# Side-chain changes in a minibinder against a DUF402 protein

The target was a DUF402 domain-containing protein from Bacillota, and the sequence used may represent just one domain of it.

Target sequence: MNEIKLYRKRFIPNETIFLKDDIILHRDEDVIITKWFVFRPKEDFDHGISCYYIKQGFKVSKFLNEKNELVYYYCDIIDTEYKKEQNSYIFSDLLADVIIYENGFVKVVDLAELADCLESGIISEKIVKDALRRLDSLLQIIYTNGFTKLSRLLEIEE

The starting design was a helical minibinder of 86 residues: SEEERERRKAIYKLYLIRSLGKGLRMGEISEESLERYAEVLRELRHVKLTEEQIEEVREVVEEIAEEYPDGEIREVMELAVEVIEQ

The two are predicted to dock like this:
């Protein structure tokens, strides 16, 4: 009845993955906060905390190593669908990402790939427009000293 | 057209390989997802890439294949090398 299910959907490859091992720390109509462990541990990456900003259309993740030291913040542009009958959230990856390093450097990644996928017809014009508008919104927050307001929700488990 | 459909498959193949490499570097590829990548790579085995397209992904594929000297990831990366060179 009250356990939600979280899924990650990608277009390339076309897959939907049940996030069965993600720990849900908080859920309301605006945000979902999770803790997760990487599937294949690496020296630099062990676990993370994510906040899904459902209405804003992006996810902010804090990537941590085994010593709980920040690797970086990784932001995904997403679309969220809630399926009430299955009590499930499906988060679709809209291909654009932003990396925020500890020193404050901001890197936007995969924009060329977004353009190529549009040109090829693999993804729709609507998806590209949604991704670009949400990316712009996220970047405006980052550039105007608003990122701390997004990232502070990721500190509640530390 | 059939030409446009083949062009779309080539672009899909390129981004599939890039997505796999990115995910492996971040530790985000589960065993289930790795099997899905391998399945799709095999379906695209005969999709030809231009010389320019091959060059775009060759270094990434080879670098990751060297990083994983054996096991399931190595096998998938070797498949990726095979399918980009066809």
């Amino acid at each position: 009845m009250n356990e939600i299910k979280l899924y990650r959907k990608r277009f390339i490859p076309n897959e939907t993955i049940f996030l069965k091992d993600d720990i849900i720390l908080h859920r309301d109509e605006d945000v979902i906060i999770t803790k997760w462990f990487v599937f294949r541990p690496k020296e630099d990456f062990d676990h993370g905390i994510s906040c899904y900003y459902i209405k804003q259309g992006f996810k902010v993740s804090k990537f941590l190593n085994e010593k709980n030291e920040l690797v970086y913040y990784y932001c995904d542009i997403i679309d969220t669908e809630y399926k009430k009958e299955q009590n499930s959230y499906i988060f679709s990856d809209l291909l654009a990402d932003v990396i925020i390093y500890e020193n404050g450097f901001v890197k936007v990644v995969d924009l060329a790939e977004l353009a190529d996928c549009l040109e090829s017809g693999i993804i729709s014009e609507k998806i590209v427009k949604d991704a670009l508008r949400r990316l712009d919104s996220l970047l405006q927050i980052i550039y105007t000293n608003g990122f701390t307001k997004l990232s502070r929700l990721l500190e509640i488990e530390e | 057209s059939e030409e446009e459909r083949e062009r779309r498959k080539a672009i899909y193949k390129l981004y599939l390989i890039r997505s796999l490499g990115k995910g492996l570097r971040m530790g985000e590829i589960s065993e289930e997802s790795l099997e899905r990548y391998a399945e799709v790579l095999r379906e695209l085995r005969h999709v030809k890439l231009t010389e320019e397209q091959i060059e775009e992904v060759r270094e990434v594929v080879e670098e990751i294949a060297e990083e994983y000297p054996d096991g399931e990831i190595r096998e998938v990366m070797e498949l990726a090398v095979e399918v980009i060179e066809q």

The site spanned several kinds of target surface. An acidic helix ran from Glu113 to Ser120, a loop presented the nonpolar Ile12 and Pro13, and strands supplied Arg8, Arg10, Phe63 and Tyr74. Another loop carried Phe39, Arg40 and Lys42. The binder's first helix lay along the acidic helix and Ile12, its following loop met Phe39 and Arg40, and its second helix covered Pro13.

Each design below was made from the best design so far and compared with it. All structures and outcomes are predictions from a model, and none has been checked by experiment.

Design 1. S19D, in the binder's first helix, was predicted to be harmful and was dropped. Ser19 had made a hydrogen bond to the backbone of target Ile12. Aspartate exchanged that for a salt bridge with target Arg10, but also put a negative charge near target Glu113. The lost bond and the repulsion probably outweighed the new pairing.

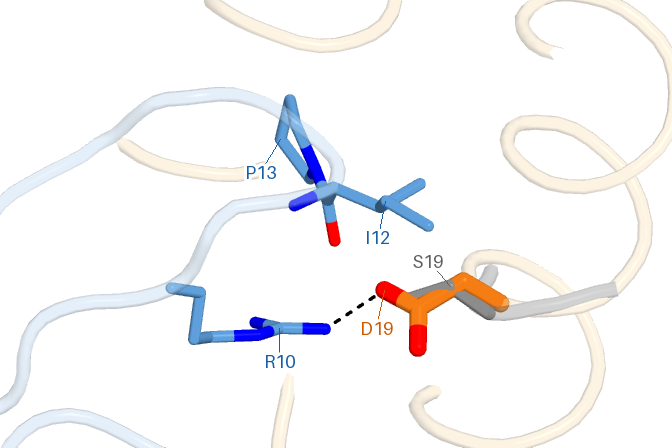
S19D, with the old side chain in gray, the new one in orange, and target Arg10, Ile12 and Pro13 in blue. Only one of the repeated predictions is pictured each time, with dashes for its possible hydrogen bonds; the text follows the consensus of the predictions, so the two can differ.

Design 2. Y15L, also in the first helix, was predicted to be helpful and was carried forward. Tyr15 had rested against target Ile12, Glu113, Asp116 and Cys117, with a hydrogen bond to Asp116. Leucine gave up the bond but kept the packing. Nearby, binder Ile11 gained contact with target Glu119, binder Ser19 settled against target Ile12, and binder Tyr12 bonded to the backbone of target Phe11. The smaller side chain may have let the helix sit more snugly.

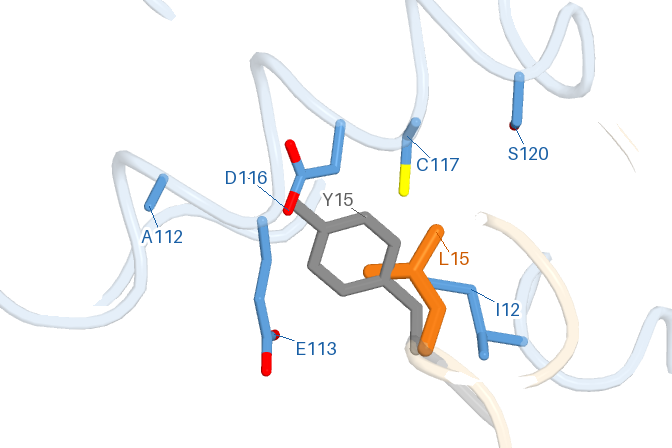
Y15L among target Ile12, Glu113, Asp116 and Cys117.

Design 3. In the second helix, E31D was predicted to be harmless, but with no gain it was not kept. Glu31 had no lasting contact with the target, whereas aspartate formed a salt bridge with target Arg40. Such pairs often add little at a protein surface, where water already stabilizes both charges.

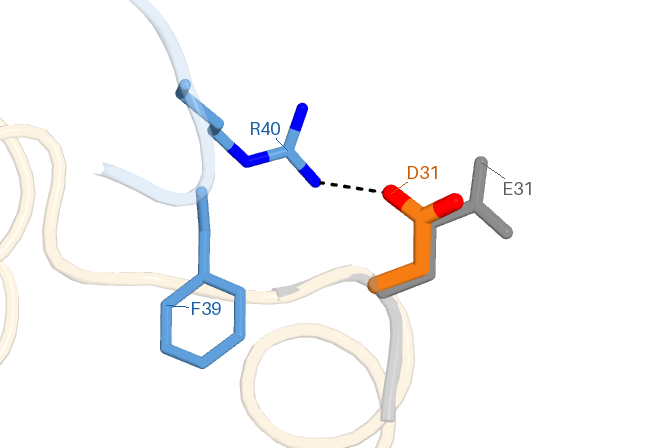
E31D beside target Phe39 and Arg40.

Design 4. The combination M26F/E28D/S30N, at the end of the first helix and in the following loop, was predicted to be harmful and was discarded. Met26 had lain against target Phe63 and Tyr74, while phenylalanine met Tyr72, Tyr74 and Ile99. Glu28 had only grazed the target, whereas aspartate paired with target Arg8 and Arg10 but approached the like-charged Asp76. Asn30 kept serine's contact with target Phe39. Hydrogen bonds were lost from binder Tyr12, Lys22 and Gly27 to target Phe11, Tyr74 and Phe39, respectively. The segment may have shifted, though no single change could be blamed.

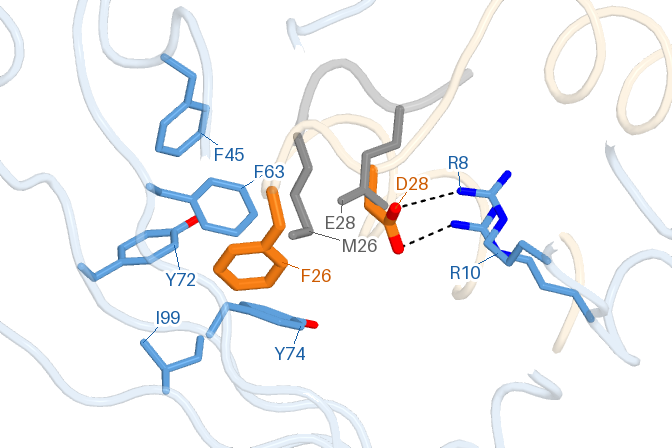
M26F/E28D with target Arg8, Arg10, Phe63, Tyr72, Tyr74 and Ile99.

Design 5. I29M/R74K/E75R was predicted to be harmful and was set aside. In the binder's loop, Ile29 had brushed target Arg10, Phe39 and Arg40, and methionine brushed only Phe39. Positions 74 and 75, in the fourth helix, made no stable target contact before or after. These small differences did not explain the result.

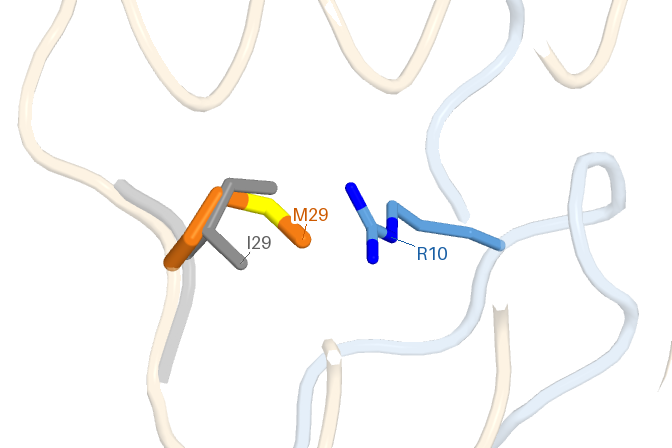
I29M near target Arg10.

Design 6. Together, I11N/Y37L/I73Y were predicted to be very harmful and were not retained. Ile11 in the first helix had packed against target Asp116, Glu119 and Ser120. Tyr37 in the second helix had bonded to target Arg10 and covered Pro13, and Ile73 in a later loop had leaned on target Arg40. The altered binder could not be placed reliably on the target, so there were no new contacts to interpret.

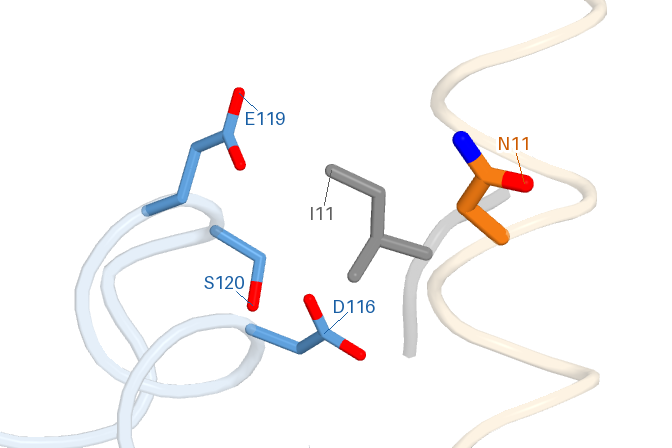
I11N with target Asp116, Glu119 and Ser120.

Design 7. R8K, in the first helix, was predicted to be neutral, leaving the best design so far unchanged. Lysine lay against target Ser120 just as arginine had, suggesting that either long, positive side chain could serve there.

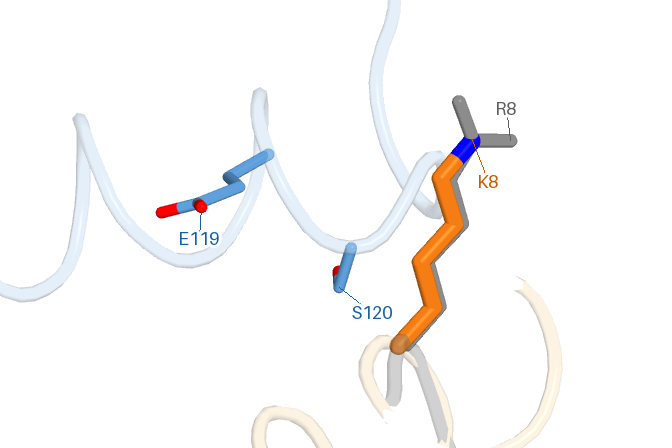
R8K next to target Glu119 and Ser120.

Design 8. R18A, further along that helix, was predicted to be severely harmful and was rejected. Binder Arg18 had formed a salt bridge with target Glu113 in the starting design, but made only glancing contact with it in the best design so far. With alanine, no dependable binding arrangement emerged. So light a contact did not account for so large a loss. A positive charge facing the acidic helix may have mattered even without a fixed partner.

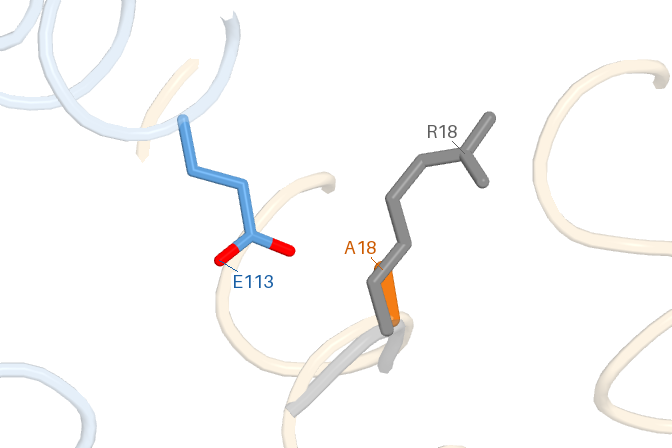
R18A near target Glu113, with the variant superimposed on the earlier design's pose.

Design 9. On its own, Y37L was predicted to be very harmful, so tyrosine stayed. Leucine still packed against target Pro13 but could not make the hydrogen bond to target Arg10, and binder Glu32 lost contact with target Ile17. The position seemed to need tyrosine's reach and hydroxyl as well as nonpolar bulk. This change could have sufficed for the loss in design 6, although that did not clear the other changes made there.

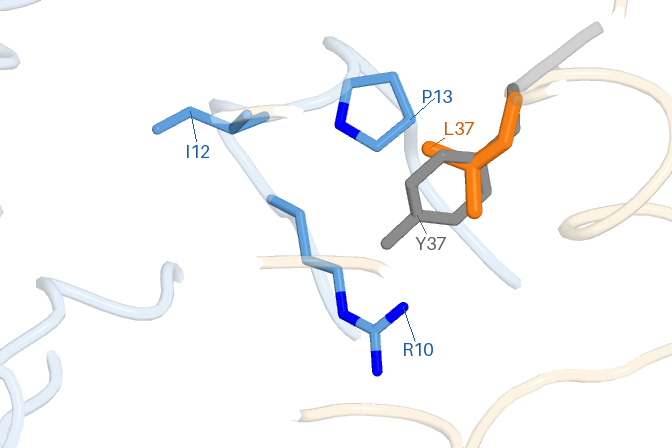
Y37L with target Arg10, Ile12 and Pro13.

Design 10. The loop change I73V was predicted to be harmless, though not an improvement to keep. Valine packed against target Arg40 as isoleucine had, so the extra carbon appeared dispensable.

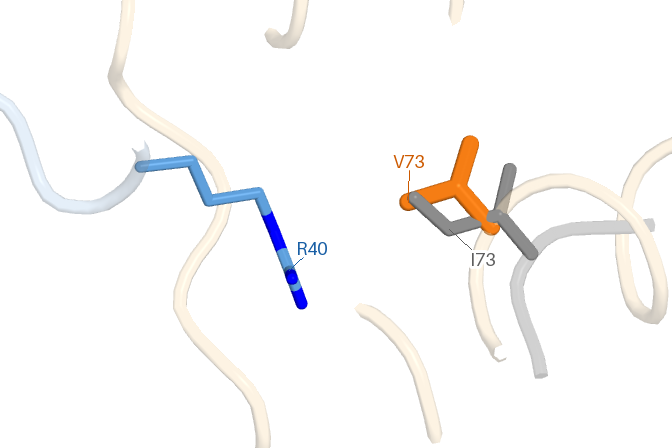
I73V beside target Arg40.

Design 11. Y68W, in the loop after the third helix, was predicted to make little difference and was left behind. Tyr68 had skimmed target Lys42, and tryptophan found no consistent partner. Elsewhere, binder Arg18 paired with target Asp116, binder Asp70 paired with target Arg40, and binder Met26 reached target Phe45. These added contacts brought no overall benefit.

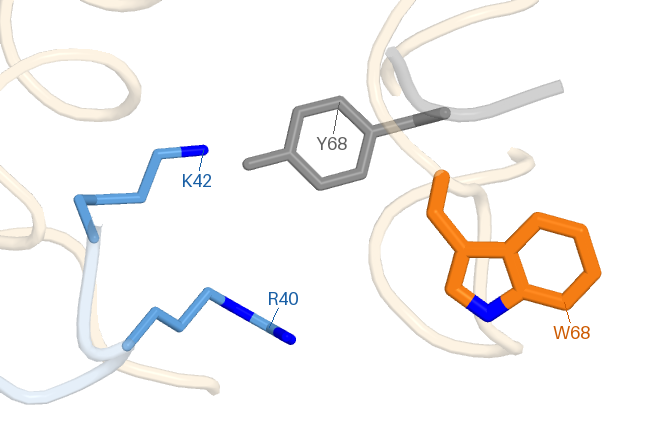
Y68W with target Arg40 and Lys42.

Design 12. E6R, a charge reversal early in the first helix, was predicted to be harmless and was not adopted. Neither side chain engaged the target steadily, which probably explained the tolerance. A salt bridge between binder Arg18 and target Asp116 appeared again, still without an advantage.

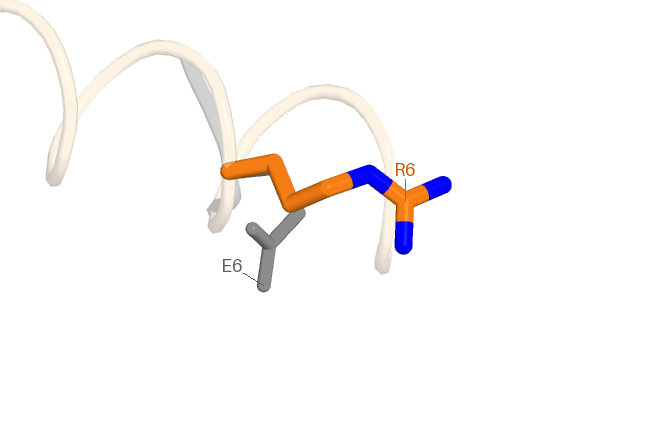
E6R, with no target residue close enough to be drawn.

Design 13. I11P was predicted to be neutral, and isoleucine remained. Where Ile11 had packed against target Asp116, Glu119 and Ser120, proline only grazed Ser120. Binder Arg7 lost its packing and salt bridge with target Glu119, and binder Tyr12 lost its bond to target Phe11. Proline also tends to disturb helices, so the tolerance was surprising. This end of the interface may have contributed relatively little.

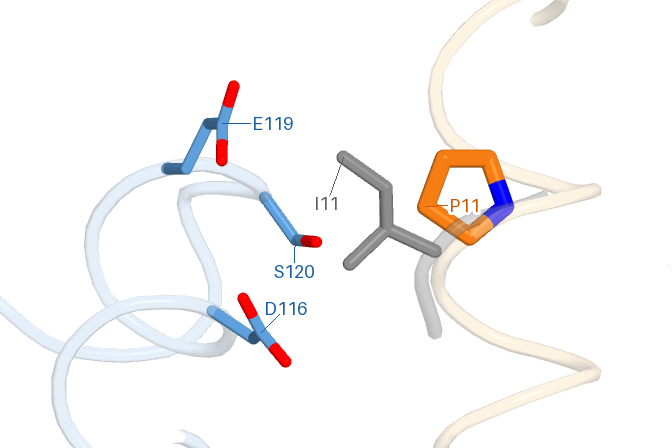
I11P facing target Asp116, Glu119 and Ser120.

Design 14. I29L, in the loop after the first helix, was predicted to be helpful and joined Y15L in the best design so far. Isoleucine's faint contacts gave way to a hydrogen bond from the Leu29 backbone to target Arg40, a bond the starting design had also made. Binder Tyr68 gained packing against target Lys42 and binder Glu72 paired with target Arg40, while binder Tyr12 and Ile73 lost their respective contacts with target Phe11 and Arg40. Leucine branches further from the backbone than isoleucine, which may have eased the loop into a better shape.

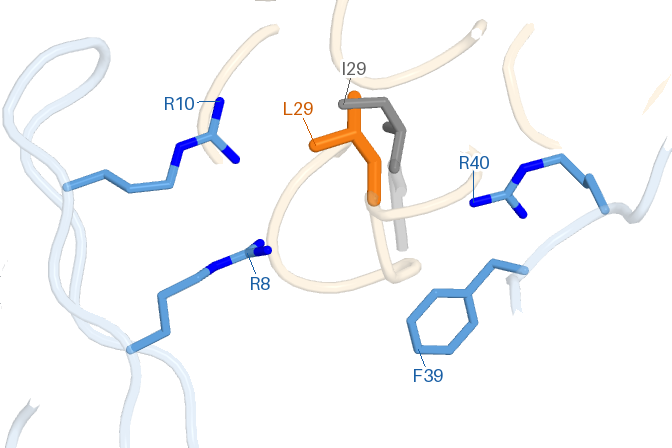
I29L among target Arg8, Arg10, Phe39 and Arg40.

Design 15. In the second helix, E32I was predicted to be harmless but was not taken forward. Glu32 had rested on target Ile17, and isoleucine scarcely reached it, while binder Tyr12 regained its bond to target Phe11. A more hydrophobic side chain apparently offered nothing without a close fit.

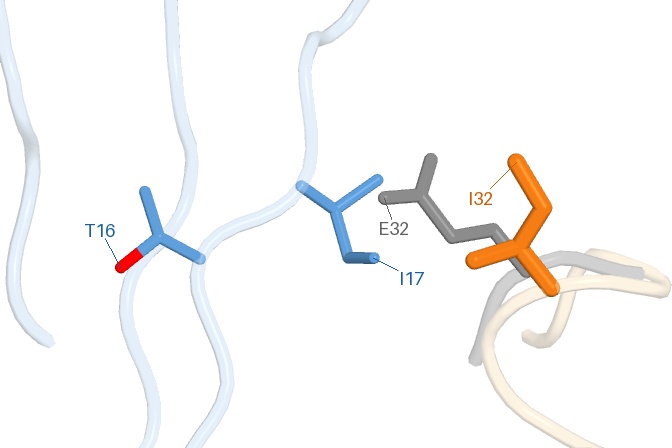
E32I near target Thr16 and Ile17.

Design 16. E28D alone was predicted to be neutral, so glutamate was retained. By now binder Glu28 made a salt bridge and a backbone hydrogen bond with target Arg8, and aspartate preserved both. Binder Tyr12 bonded to target Phe11, and binder Arg18 paired with target Asp116. The result hinted that the harm in design 4 involved the other changes, although the neighboring position 29 had since been altered.

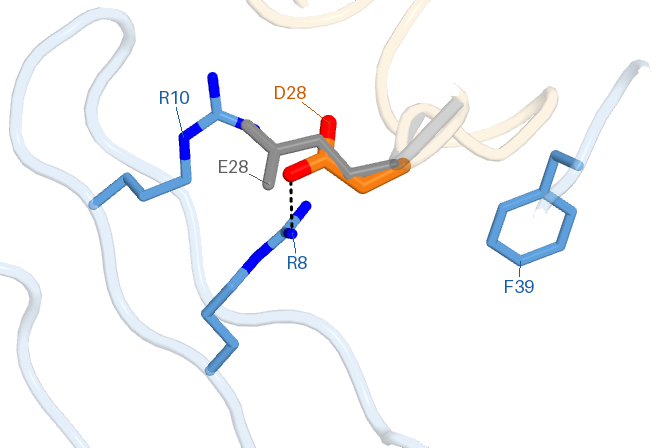
E28D with target Arg8, Arg10 and Phe39.

Design 17. M26L/S30P/E67R was predicted to be helpful, and all three changes were kept. Leu26 preserved methionine's packing against target Phe63 and Tyr74. Pro30 sat on target Phe39 as serine had, perhaps stiffening the loop. In the third helix, Glu67 had formed a salt bridge with target Lys42, whereas arginine lay along Lys42 and paired with target Asp44. Binder Leu34 gained contact with target Arg40 as binder Glu72 lost its salt bridge there. Because the changes came together, the benefit could not be assigned to any one.

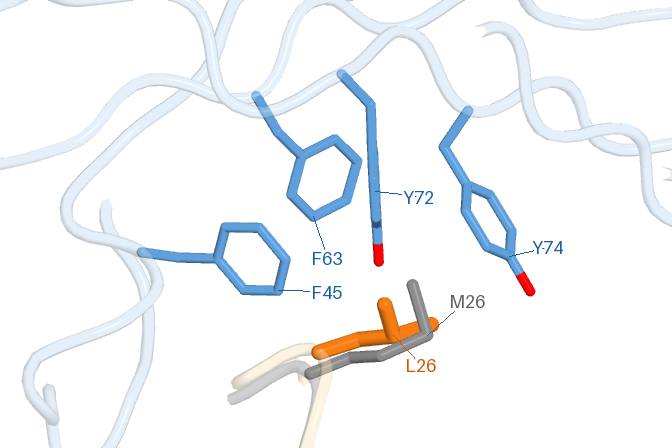
M26L among target Phe45, Phe63, Tyr72 and Tyr74.

Design 17 was the best overall, carrying Y15L/M26L/I29L/S30P/E67R. It was predicted to be far better than the starting design, and its interface was modelled with confidence.

Final sequence: SEEERERRKAIYKLLLIRSLGKGLRLGELPEESLERYAEVLRELRHVKLTEEQIEEVREVVEEIAERYPDGEIREVMELAVEVIEQ

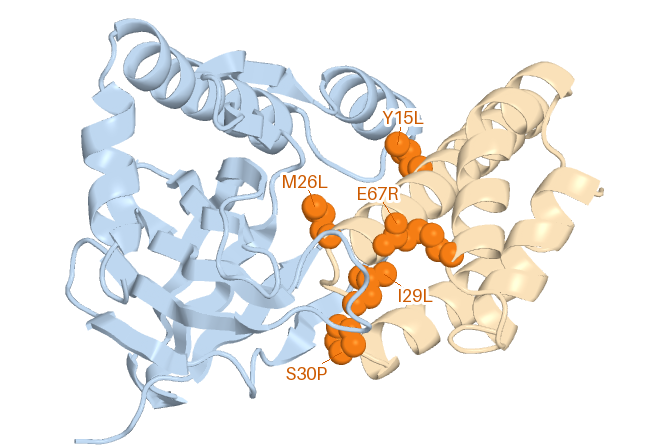
The whole final complex, with the target in pale blue, the binder in pale orange and the side chains that differ from the start as orange spheres.

## What this target wants from a binder

Along the binder's first helix, the predictions favored leucine over tyrosine at position 15, where it joined Tyr12 and Leu16 around target Ile12. They also favored keeping the small, neutral Ser19 for its bond to the target backbone, and Arg18 near the acidic helix. Binder Lys22 paired with target Asp97 and Asp110, though it was never varied. In the second helix, Tyr37 was strongly preferred to leucine, covering target Pro13 while bonding to Arg10.

Between those helices, the predictions favored Leu29, in a loop whose backbone bonded to target Arg8, Phe39 and Arg40. Three further binder residues were favored as a set: aliphatic Leu26 against target Phe63 and Tyr74, Pro30 against target Phe39, and positive Arg67 beside target Asp44.

The clearest changes to avoid were alanine at binder position 18, leucine at 37 and aspartate at 19. Phenylalanine at 26 and methionine at 29 were suspect, but appeared only in combinations. Binder positions 6, 8, 11, 28, 31, 32, 68 and 73 each tolerated a substitution without benefit, and an extra salt bridge was no guarantee of better predicted binding.